A binding site built from helices and a loop, and made largely of nonpolar residues, poses a problem of fit. A binder has to cover greasy side chains closely while compensating any polar group that it strips of water. The target here was subunit IID of the PTS mannose transporter from Enterococcus florum, possibly a single domain of that protein, and the binder was a nanobody of 114 residues.

Target sequence: MNIIMMAHGTLANSLLKSTKMILGPIDNRVQAIDFGANESLEQLSNKLEKQLNKEMNLIFCDLKGGTPFNTAYLLRQKYPIKIVCGMNLGMLLEYFMHALSNDELPSLAIAKDAGIKAIEVFDLD

Starting nanobody: QVQLVESGGGLVQAEGSLRLSCLVSGDIERIYTMGWYRQAPGKQREFVARILGDGAIKYADSVRGRFTISKDNSKKTLYLQMGSLQPEDTAVYYCRLASYGEYWGQGTQVTVSS

Predicted complex (target, then binder):
Amino acid sequence: MNIIMMAHGTLANSLLKSTKMILGPIDNRVQAIDFGANESLEQLSNKLEKQLNKEMNLIFCDLKGGTPFNTAYLLRQKYPIKIVCGMNLGMLLEYFMHALSNDELPSLAIAKDAGIKAIEVFDLD
Amino acid sequence: QVQLVESGGGLVQAEGSLRLSCLVSGDIERIYTMGWYRQAPGKQREFVARILGDGAIKYADSVRGRFTISKDNSKKTLYLQMGSLQPEDTAVYYCRLASYGEYWGQGTQVTVSS
């Protein structure tokens, strides 16, 4: 199983660093790809394709419909790809705890549910 | 309130063995990782080993093959079995637990004499 995080700016790498801070060291099955302000869609596509393989590729993106998401979506014509968008730290912590502890691909519902649970409003006074 | 209490440290000769324990108490909603870190005098704290909530284990290269991390969920205890100890393993060893919060024990001294 291959896990890739993709987002605008430095968000993907920053989220991976925060995930490692909490979980401890993570093996090389998890990679982050940043989409820079001056990169074209083709440049991003080339960076992503270099990380894809014939096994299932799970891609976490920041925004549905953004360039990282659209790039991953187009490459699913050539590679087995699943996409989870709207990633946040709670989603990644919960999903990676399960995915890295097992050889099987956990249900993507785990990622979605954890991501939603991590969002709360504290309306004080 | 989550508390971590380490035990099992002490003085041991080179090539000797020790088993560290970390007792976890308090209410914990979700455990993402438990692990051991160490700090030798004058050095930064360094990673030793960790186990994810669902069981995946990772070791620092310096201890791989000599140390074994394990946990007993029924006893709420994390262990570090340390074998083939060398003087460079001398440090204060800290238990760490990460949930939505991060918790550290007070540490236990391990001293390996030559």
């Amino acid at each position: 199983m291959n896990i890739i995080m993709m987002a605008h700016g430095t968000l993907a790498n920053s989220l991976l660093k925060s995930t490692k801070m909490i979980l401890g060291p993570i093996d090389n099955r998890v990679q982050a790809i940043d989409f820079g302000a001056n990169e074209s869609l083709e440049q991003l596509s080339n960076k992503l394709e270099k990380q894809l393989n014939k096994e299932m590729n799970l891609i976490f993106c920041d925004l549905k419909g953004g360039t990282p998401f659209n790039t991953a979506y187009l490459l699913r014509q050539k590679y087995p790809i699943k996409i989870v968008c709207g990633m946040n730290l709670g989603m990644l912590l919960e999903y990676f705890m399960h995915a890295l502890s097992n050889d099987e691909l956990p249900s993507l519902a785990i990622a979605k549910d954890a991501g939603i649970k991590a969002i709360e409003v504290f309306d004080l006074d | 309130q989550v508390q971590l209490v380490e035990s099992g440290g002490g003085l041991v000769q080179a090539e000797g063995s020790l088993r560290l324990s970390c007792l976890v108490s308090g209410d914990i909603e979700r455990i993402y990782t438990m692990g051991w870190y160490r700090q030798a005098p004058g050095k930064q704290r360094e990673f030793v080993a960790r186990i994810l909530g669902d069981g995946a284990i990772k070791y620092a290269d310096s201890v791989r093959g000599r140390f074994t991390i394990s946990k007993d969920n029924s006893k709420k205890t994390l262990y570090l079995q340390m074998g083939s100890l060398q003087p460079e393993d001398t440090a204060v060893y800290y238990c760490r637990l990460a949930s939505y919060g991060e918790y550290w024990g007070q540490g236990t001294q391990v001293t390996v004499s030559s």

All structures and outcomes were computed, not measured, and changes in binding reflect how a model judged each variant's interface. Residues are numbered sequentially along each chain, without an antibody numbering scheme. Every substitution was made in the nanobody, within its complementarity-determining regions (CDRs), on the running best. That was initially the starting design, which the model could not place reliably on the target.

## Trial 1: CDR3

R96->L/S99->R removed one positive charge and introduced another, at positions without established contacts. It seemed that the pair was unfavorable to predicted binding. No reliable placement emerged to explain why.

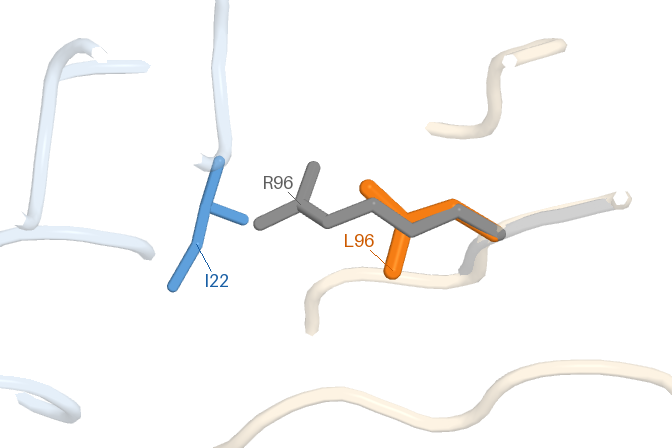
R96->L near target I22, with the old binder laid onto the new pose; in close-ups the old side chain is gray, the new one orange and target residues blue. Each close-up shows one of several predicted models, with close polar atoms joined by dashes; some don't hold up in repeat predictions, and the text doesn't count them.

## Trial 2: CDR1 and CDR2

T33->K/L52->V added a long cationic side chain and shortened a hydrophobic one. Neither original residue had a known partner. The combination was likely a setback for modelled binding, and its position remained uncertain.

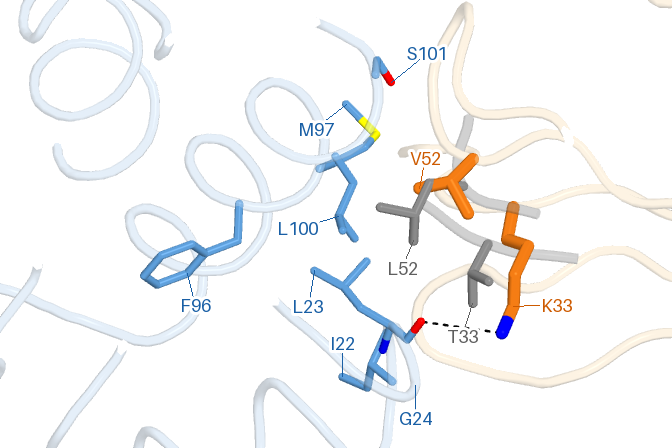
L52->V and T33->K with target residues including L23, M97 and L100.

## Trial 3: Glutamine and proline

T33->Q/A56->P lengthened a polar side chain and constrained the CDR2 backbone, again where contacts were unknown. The computed verdict was reduced binding. Proline also removes a backbone hydrogen-bond donor, but no dependable structure linked that to the loss.

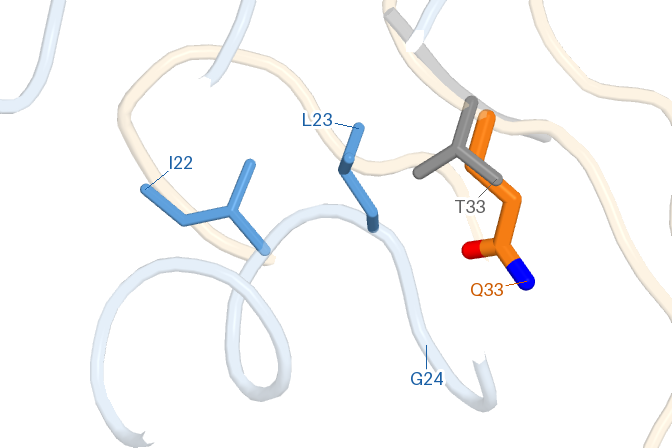
T33->Q beside target I22, L23 and G24.

## Trial 4: Two arginines

R50->H/R96->I replaced two arginines of undetermined role in CDR2 and CDR3. Assessed against the target, the variant showed a predicted loss in affinity. It had less positive charge and fewer hydrogen-bond donors, though neither could be tied to a contact.

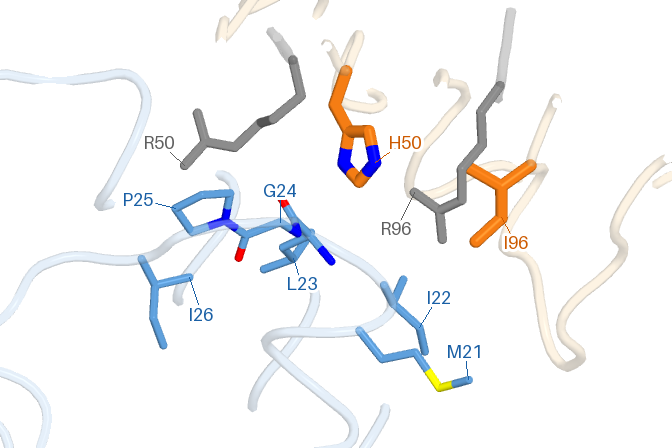
R50->H and R96->I with the target stretch from M21 to I26.

## Trial 5: Larger nonpolar groups

L52->F/G53->L/R96->F put bulky hydrophobic groups at positions with no assigned partners. The variant was predicted to bind less strongly than the running best. The added nonpolar surface did not produce a defined complex.

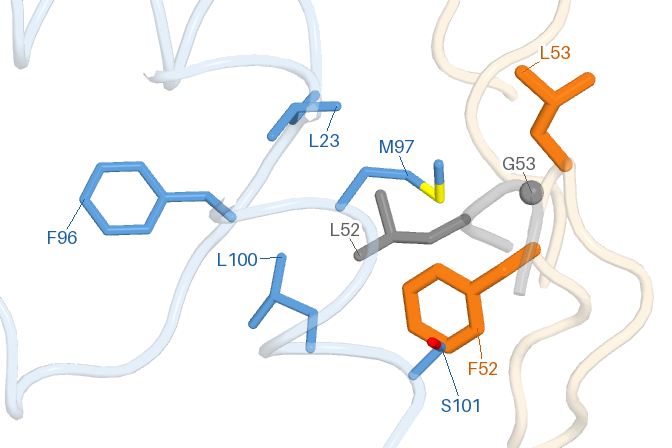
L52->F and G53->L with target residues including L23, F96 and M97.

## Trial 6: Small and polar residues

R96->G/A98->S/S99->N made CDR3 more flexible and less charged, with its contacts still unknown. Modelled binding under these substitutions was impaired. The orientation stayed too uncertain to suggest a cause.

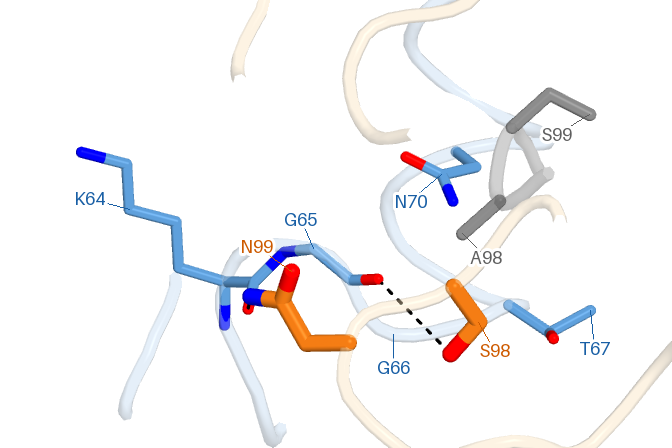
A98->S and S99->N near target K64 to T67 and N70, with the old binder laid onto the new pose.

## Trial 7: Hydroxyls for arginines

R30->Y/R50->S exchanged arginines in CDR1 and CDR2, neither with a known partner, for neutral residues. The exchange seemed unfavorable to computed binding. Whether charge or shape mattered was unresolved.

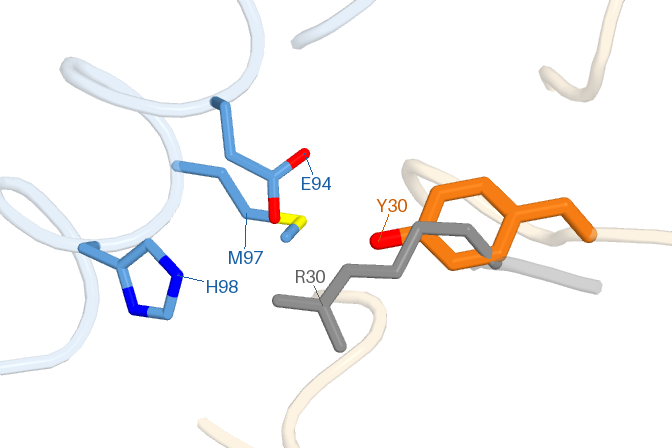
R30->Y near target E94, M97 and H98.

## Trial 8: Trimming CDR1

R30->G/Y32->S/D54->N removed two large CDR1 side chains and neutralized a CDR2 aspartate, all without established contacts. This was likely a setback for predicted affinity. Less surface remained for packing, but no credible complex supported that explanation.

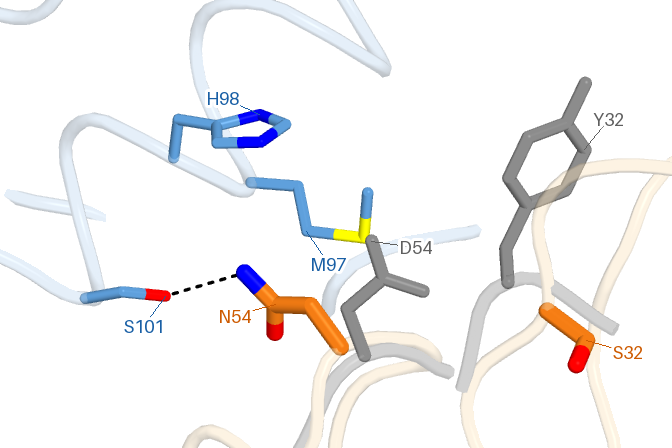
D54->N and Y32->S with target M97, H98 and S101, the old binder laid onto the new pose.

## Trial 9: Enlarging CDR2

L52->Y/G53->N/A56->I enlarged three residues whose surroundings on the target were undefined. The model's verdict was reduced binding, once more with no interface clear enough to interpret.

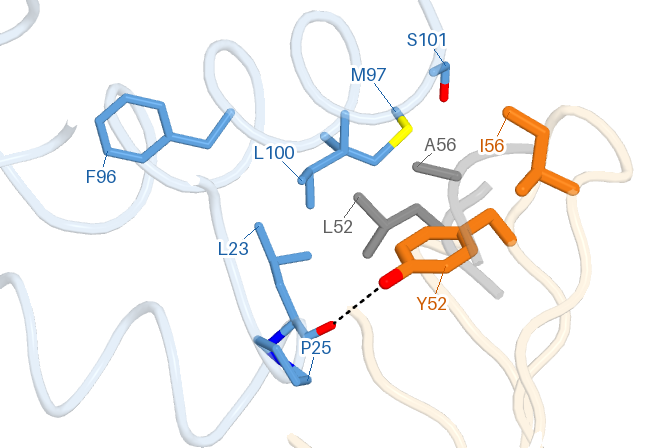
L52->Y and A56->I with target residues including L23, P25 and S101.

## Trial 10: Charge in CDR1

R30->Y/Y32->E made CDR1 more negative, at positions lacking known contacts. The variant showed a computed loss in affinity. Its placement was unreliable, leaving the loss unexplained.

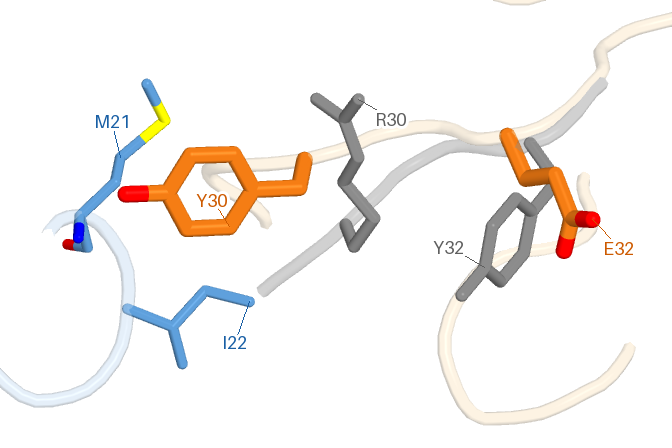
Y32->E and R30->Y with target M21 and I22, the old binder laid onto the new pose.

## Trial 11: Tryptophan and methionine

T33->W/R96->M introduced a large ring and a flexible nonpolar chain in place of residues with undefined contacts. Binding was expected to be weaker than for the running best. Neither newcomer found an identifiable partner.

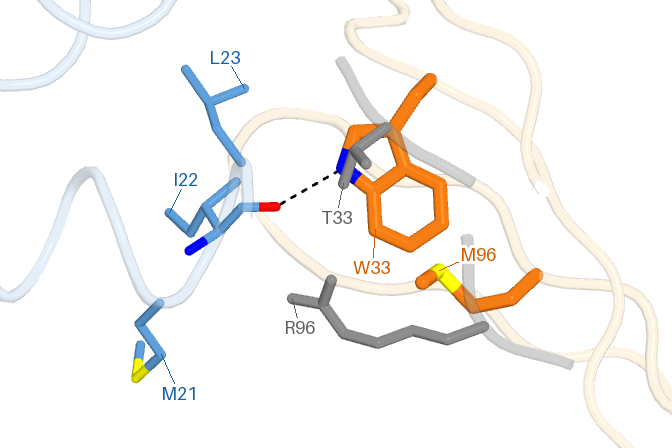
T33->W and R96->M with target M21, I22 and L23.

## Trial 12: Relocating a charge

R30->A/L52->K moved a positive charge from CDR1 to CDR2; what the old residues touched was unknown. Predicted binding was impaired. Lysine is costly to bury, but the model could not say where this one sat.

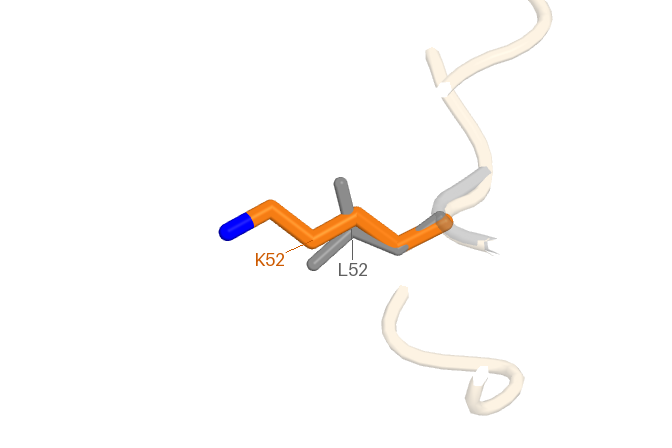
L52->K with the old binder laid onto the new pose and no target residue close enough to draw.

## Trial 13: Polar to aliphatic

T33->I/D54->L/K58->R made two positions hydrophobic and kept the charge at a third, none having an assigned contact. Together they seemed unfavorable to modelled binding, and no settled arrangement revealed a reason.

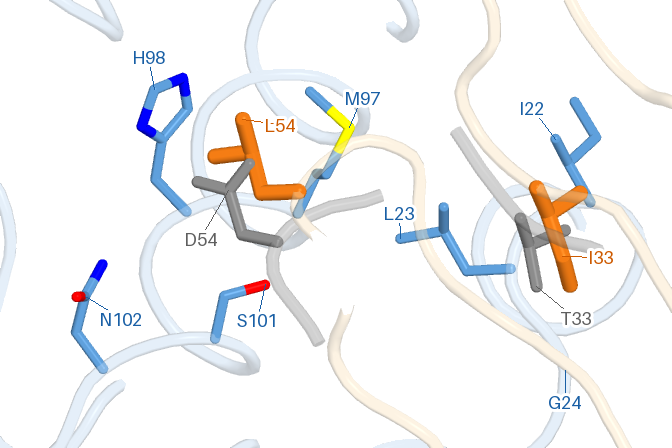
D54->L and T33->I with target residues including L23, M97 and H98.

## Trial 14: Opposite charges

Y32->V/L52->R/G55->E shrank an aromatic residue and added opposite charges to CDR2, where partners remained undefined. The set was likely a setback for computed binding. It too could not be docked with confidence, so the starting design remained the running best.

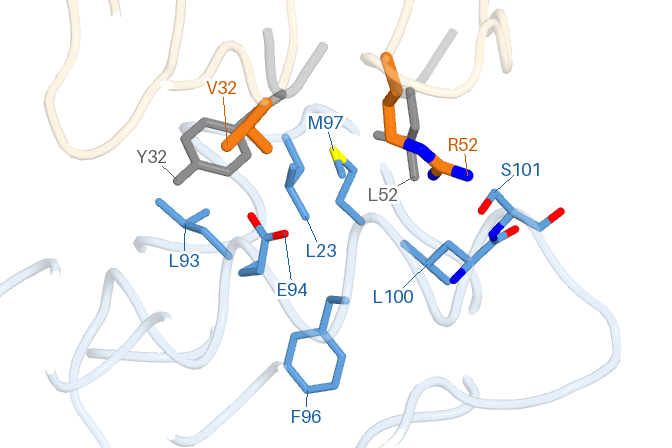
L52->R and Y32->V with target residues including L23, L93 and M97.

## Trial 15: Conservative exchanges

T33->S/D54->E removed a methyl group in CDR1 and lengthened an acid in CDR2. Neither old residue had a known contact. The predicted verdict was greatly improved binding, and the variant became the running best.

A defined complex now appeared. Binder S33 packed against target L23 and hydrogen-bonded to its backbone, while binder E54 lay against target M97 and H98. Serine may have fitted a close approach that excluded threonine and the larger lysine, glutamine, tryptophan and isoleucine. None of these was tested alone, however, and the gain belonged to the pair.

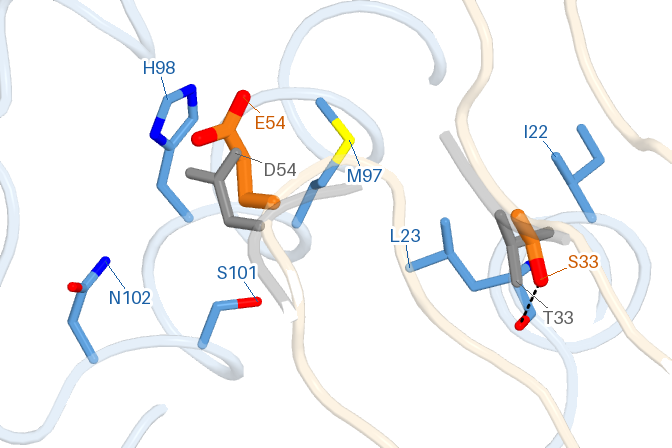
D54->E and T33->S with target residues including L23, M97 and H98.

## Trial 16: Lysine and phenylalanine

R50->K/G55->F altered two CDR2 residues. Binder R50 had hydrogen-bonded to the backbone of target L23 and P25, and binder G55 had only grazed target S101. The variant showed a large predicted loss in affinity.

The defined placement disappeared. Lysine keeps the charge but lacks arginine's broad array of donors, a plausible handicap shared by the histidine and serine tried earlier. Phenylalanine could equally have crowded the target or strained a turn that needed glycine.

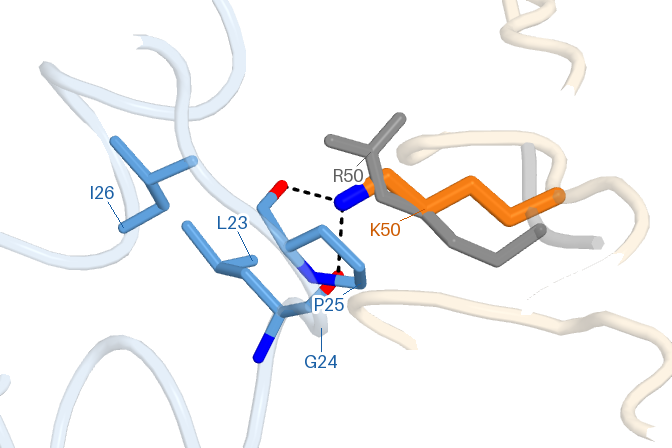
R50->K beside the target stretch from L23 to I26.

## Trial 17: Two smaller residues

I31->V/A56->G shortened one residue each in CDR1 and CDR2. Binder I31 had brushed target M97, while binder A56 had packed against target S101 and hydrogen-bonded to it through the binder's backbone. The variant was predicted to bind more strongly than the running best, and replaced it.

Binder V31 kept the marginal contact, and binder G56 kept the hydrogen bond but lost the packing. The contacts therefore did not explain the gain. Glycine may have eased the loop's conformation, although its effect could not be separated from valine's.

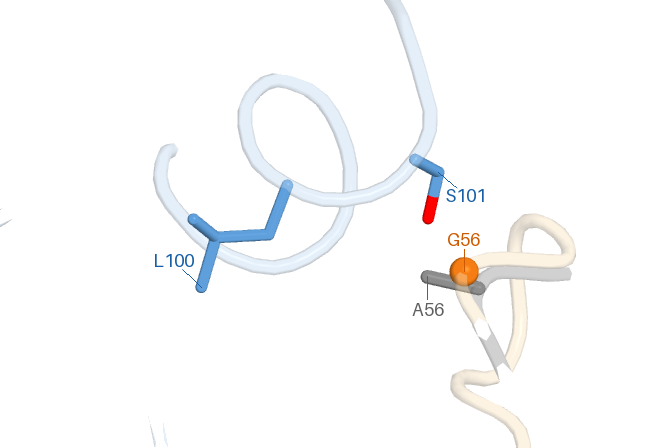
A56->G near target L100 and S101.

## Trial 18: Two glycines and an arginine

G53->F/G56->Y/R96->A added aromatic rings to CDR2 and truncated a CDR3 arginine. Binder G53 had lightly touched target M97, binder G56 had bonded to target S101, and binder R96 had hydrogen-bonded to the backbone of target M21 and I22. Modelled binding was severely impaired.

The variant had no reliable placement and was dropped. Like every earlier replacement of binder R96, alanine lacked the side-chain donors for those bonds. The rings may also have obstructed CDR2, so the cause remained ambiguous.

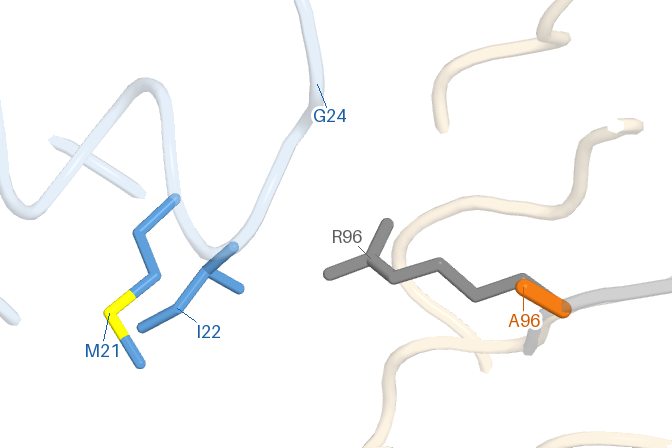
R96->A near target M21, I22 and G24, with the variant laid onto the earlier design's pose.

## Trial 19: Three positions pared down

I28->V/E54->A/I57->T shortened one CDR1 and two CDR2 residues. Neither isoleucine had touched the target consistently, whereas binder E54 had rested against target M97 and H98. It seemed that the set was favorable to predicted binding, and it was carried forward.

Binder A54 retained both packing partners, while binder V28 and T57 made no lasting contact. The carboxylate thus appeared dispensable, and removing it may have lowered the cost of desolvation. The other substitutions could also have contributed indirectly.

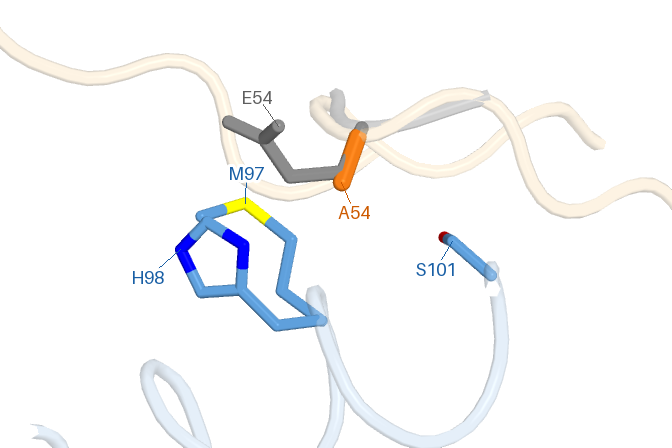
E54->A with target M97, H98 and S101.

## The resulting interface

The best design overall came from trial 19 and carried I28->V/I31->V/T33->S/D54->A/A56->G/I57->T. Its predicted binding far exceeded that of the start, although the interface was modelled with only moderate confidence.

Final nanobody: QVQLVESGGGLVQAEGSLRLSCLVSGDVERVYSMGWYRQAPGKQREFVARILGAGGTKYADSVRGRFTISKDNSKKTLYLQMGSLQPEDTAVYYCRLASYGEYWGQGTQVTVSS

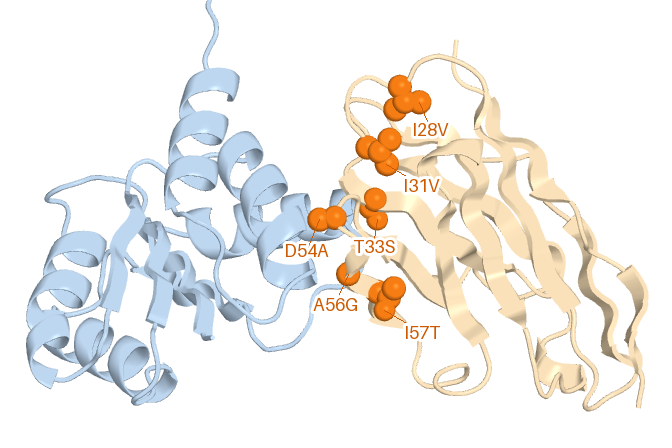
The whole final complex, with the target pale blue, the binder pale orange and side chains that differ from the start shown as orange spheres.

The predictions favored nonpolar packing bordered by hydrogen bonds to the target's backbone. Binder Y32 covered target I22, L23, L93 and M97, and binder L52 covered target L23, M97 and L100, suggesting that these positions need an aromatic and an aliphatic side chain. Binder A98 met target I22, while the framework residue F47 and K58 of the binder lay against target P25.

Polar recognition favored arginine at binder positions 96 and 50, reaching the backbone of target M21 and I22 and of target P25, respectively. A small hydroxyl side chain at binder position 33 suited target L23, and binder R30 formed a salt bridge with target E94. Elsewhere CDR2 was best kept compact, with binder A54 against target M97 and H98 and the backbone of binder G56 bonded to target S101.

The predictions argued against replacing these arginines, adding charge at binder positions 32 or 52, or adding bulk at 33, 53, 55 or 56. Because substitutions were always combined, and most variants had no reliable placement, these preferences remained inferences.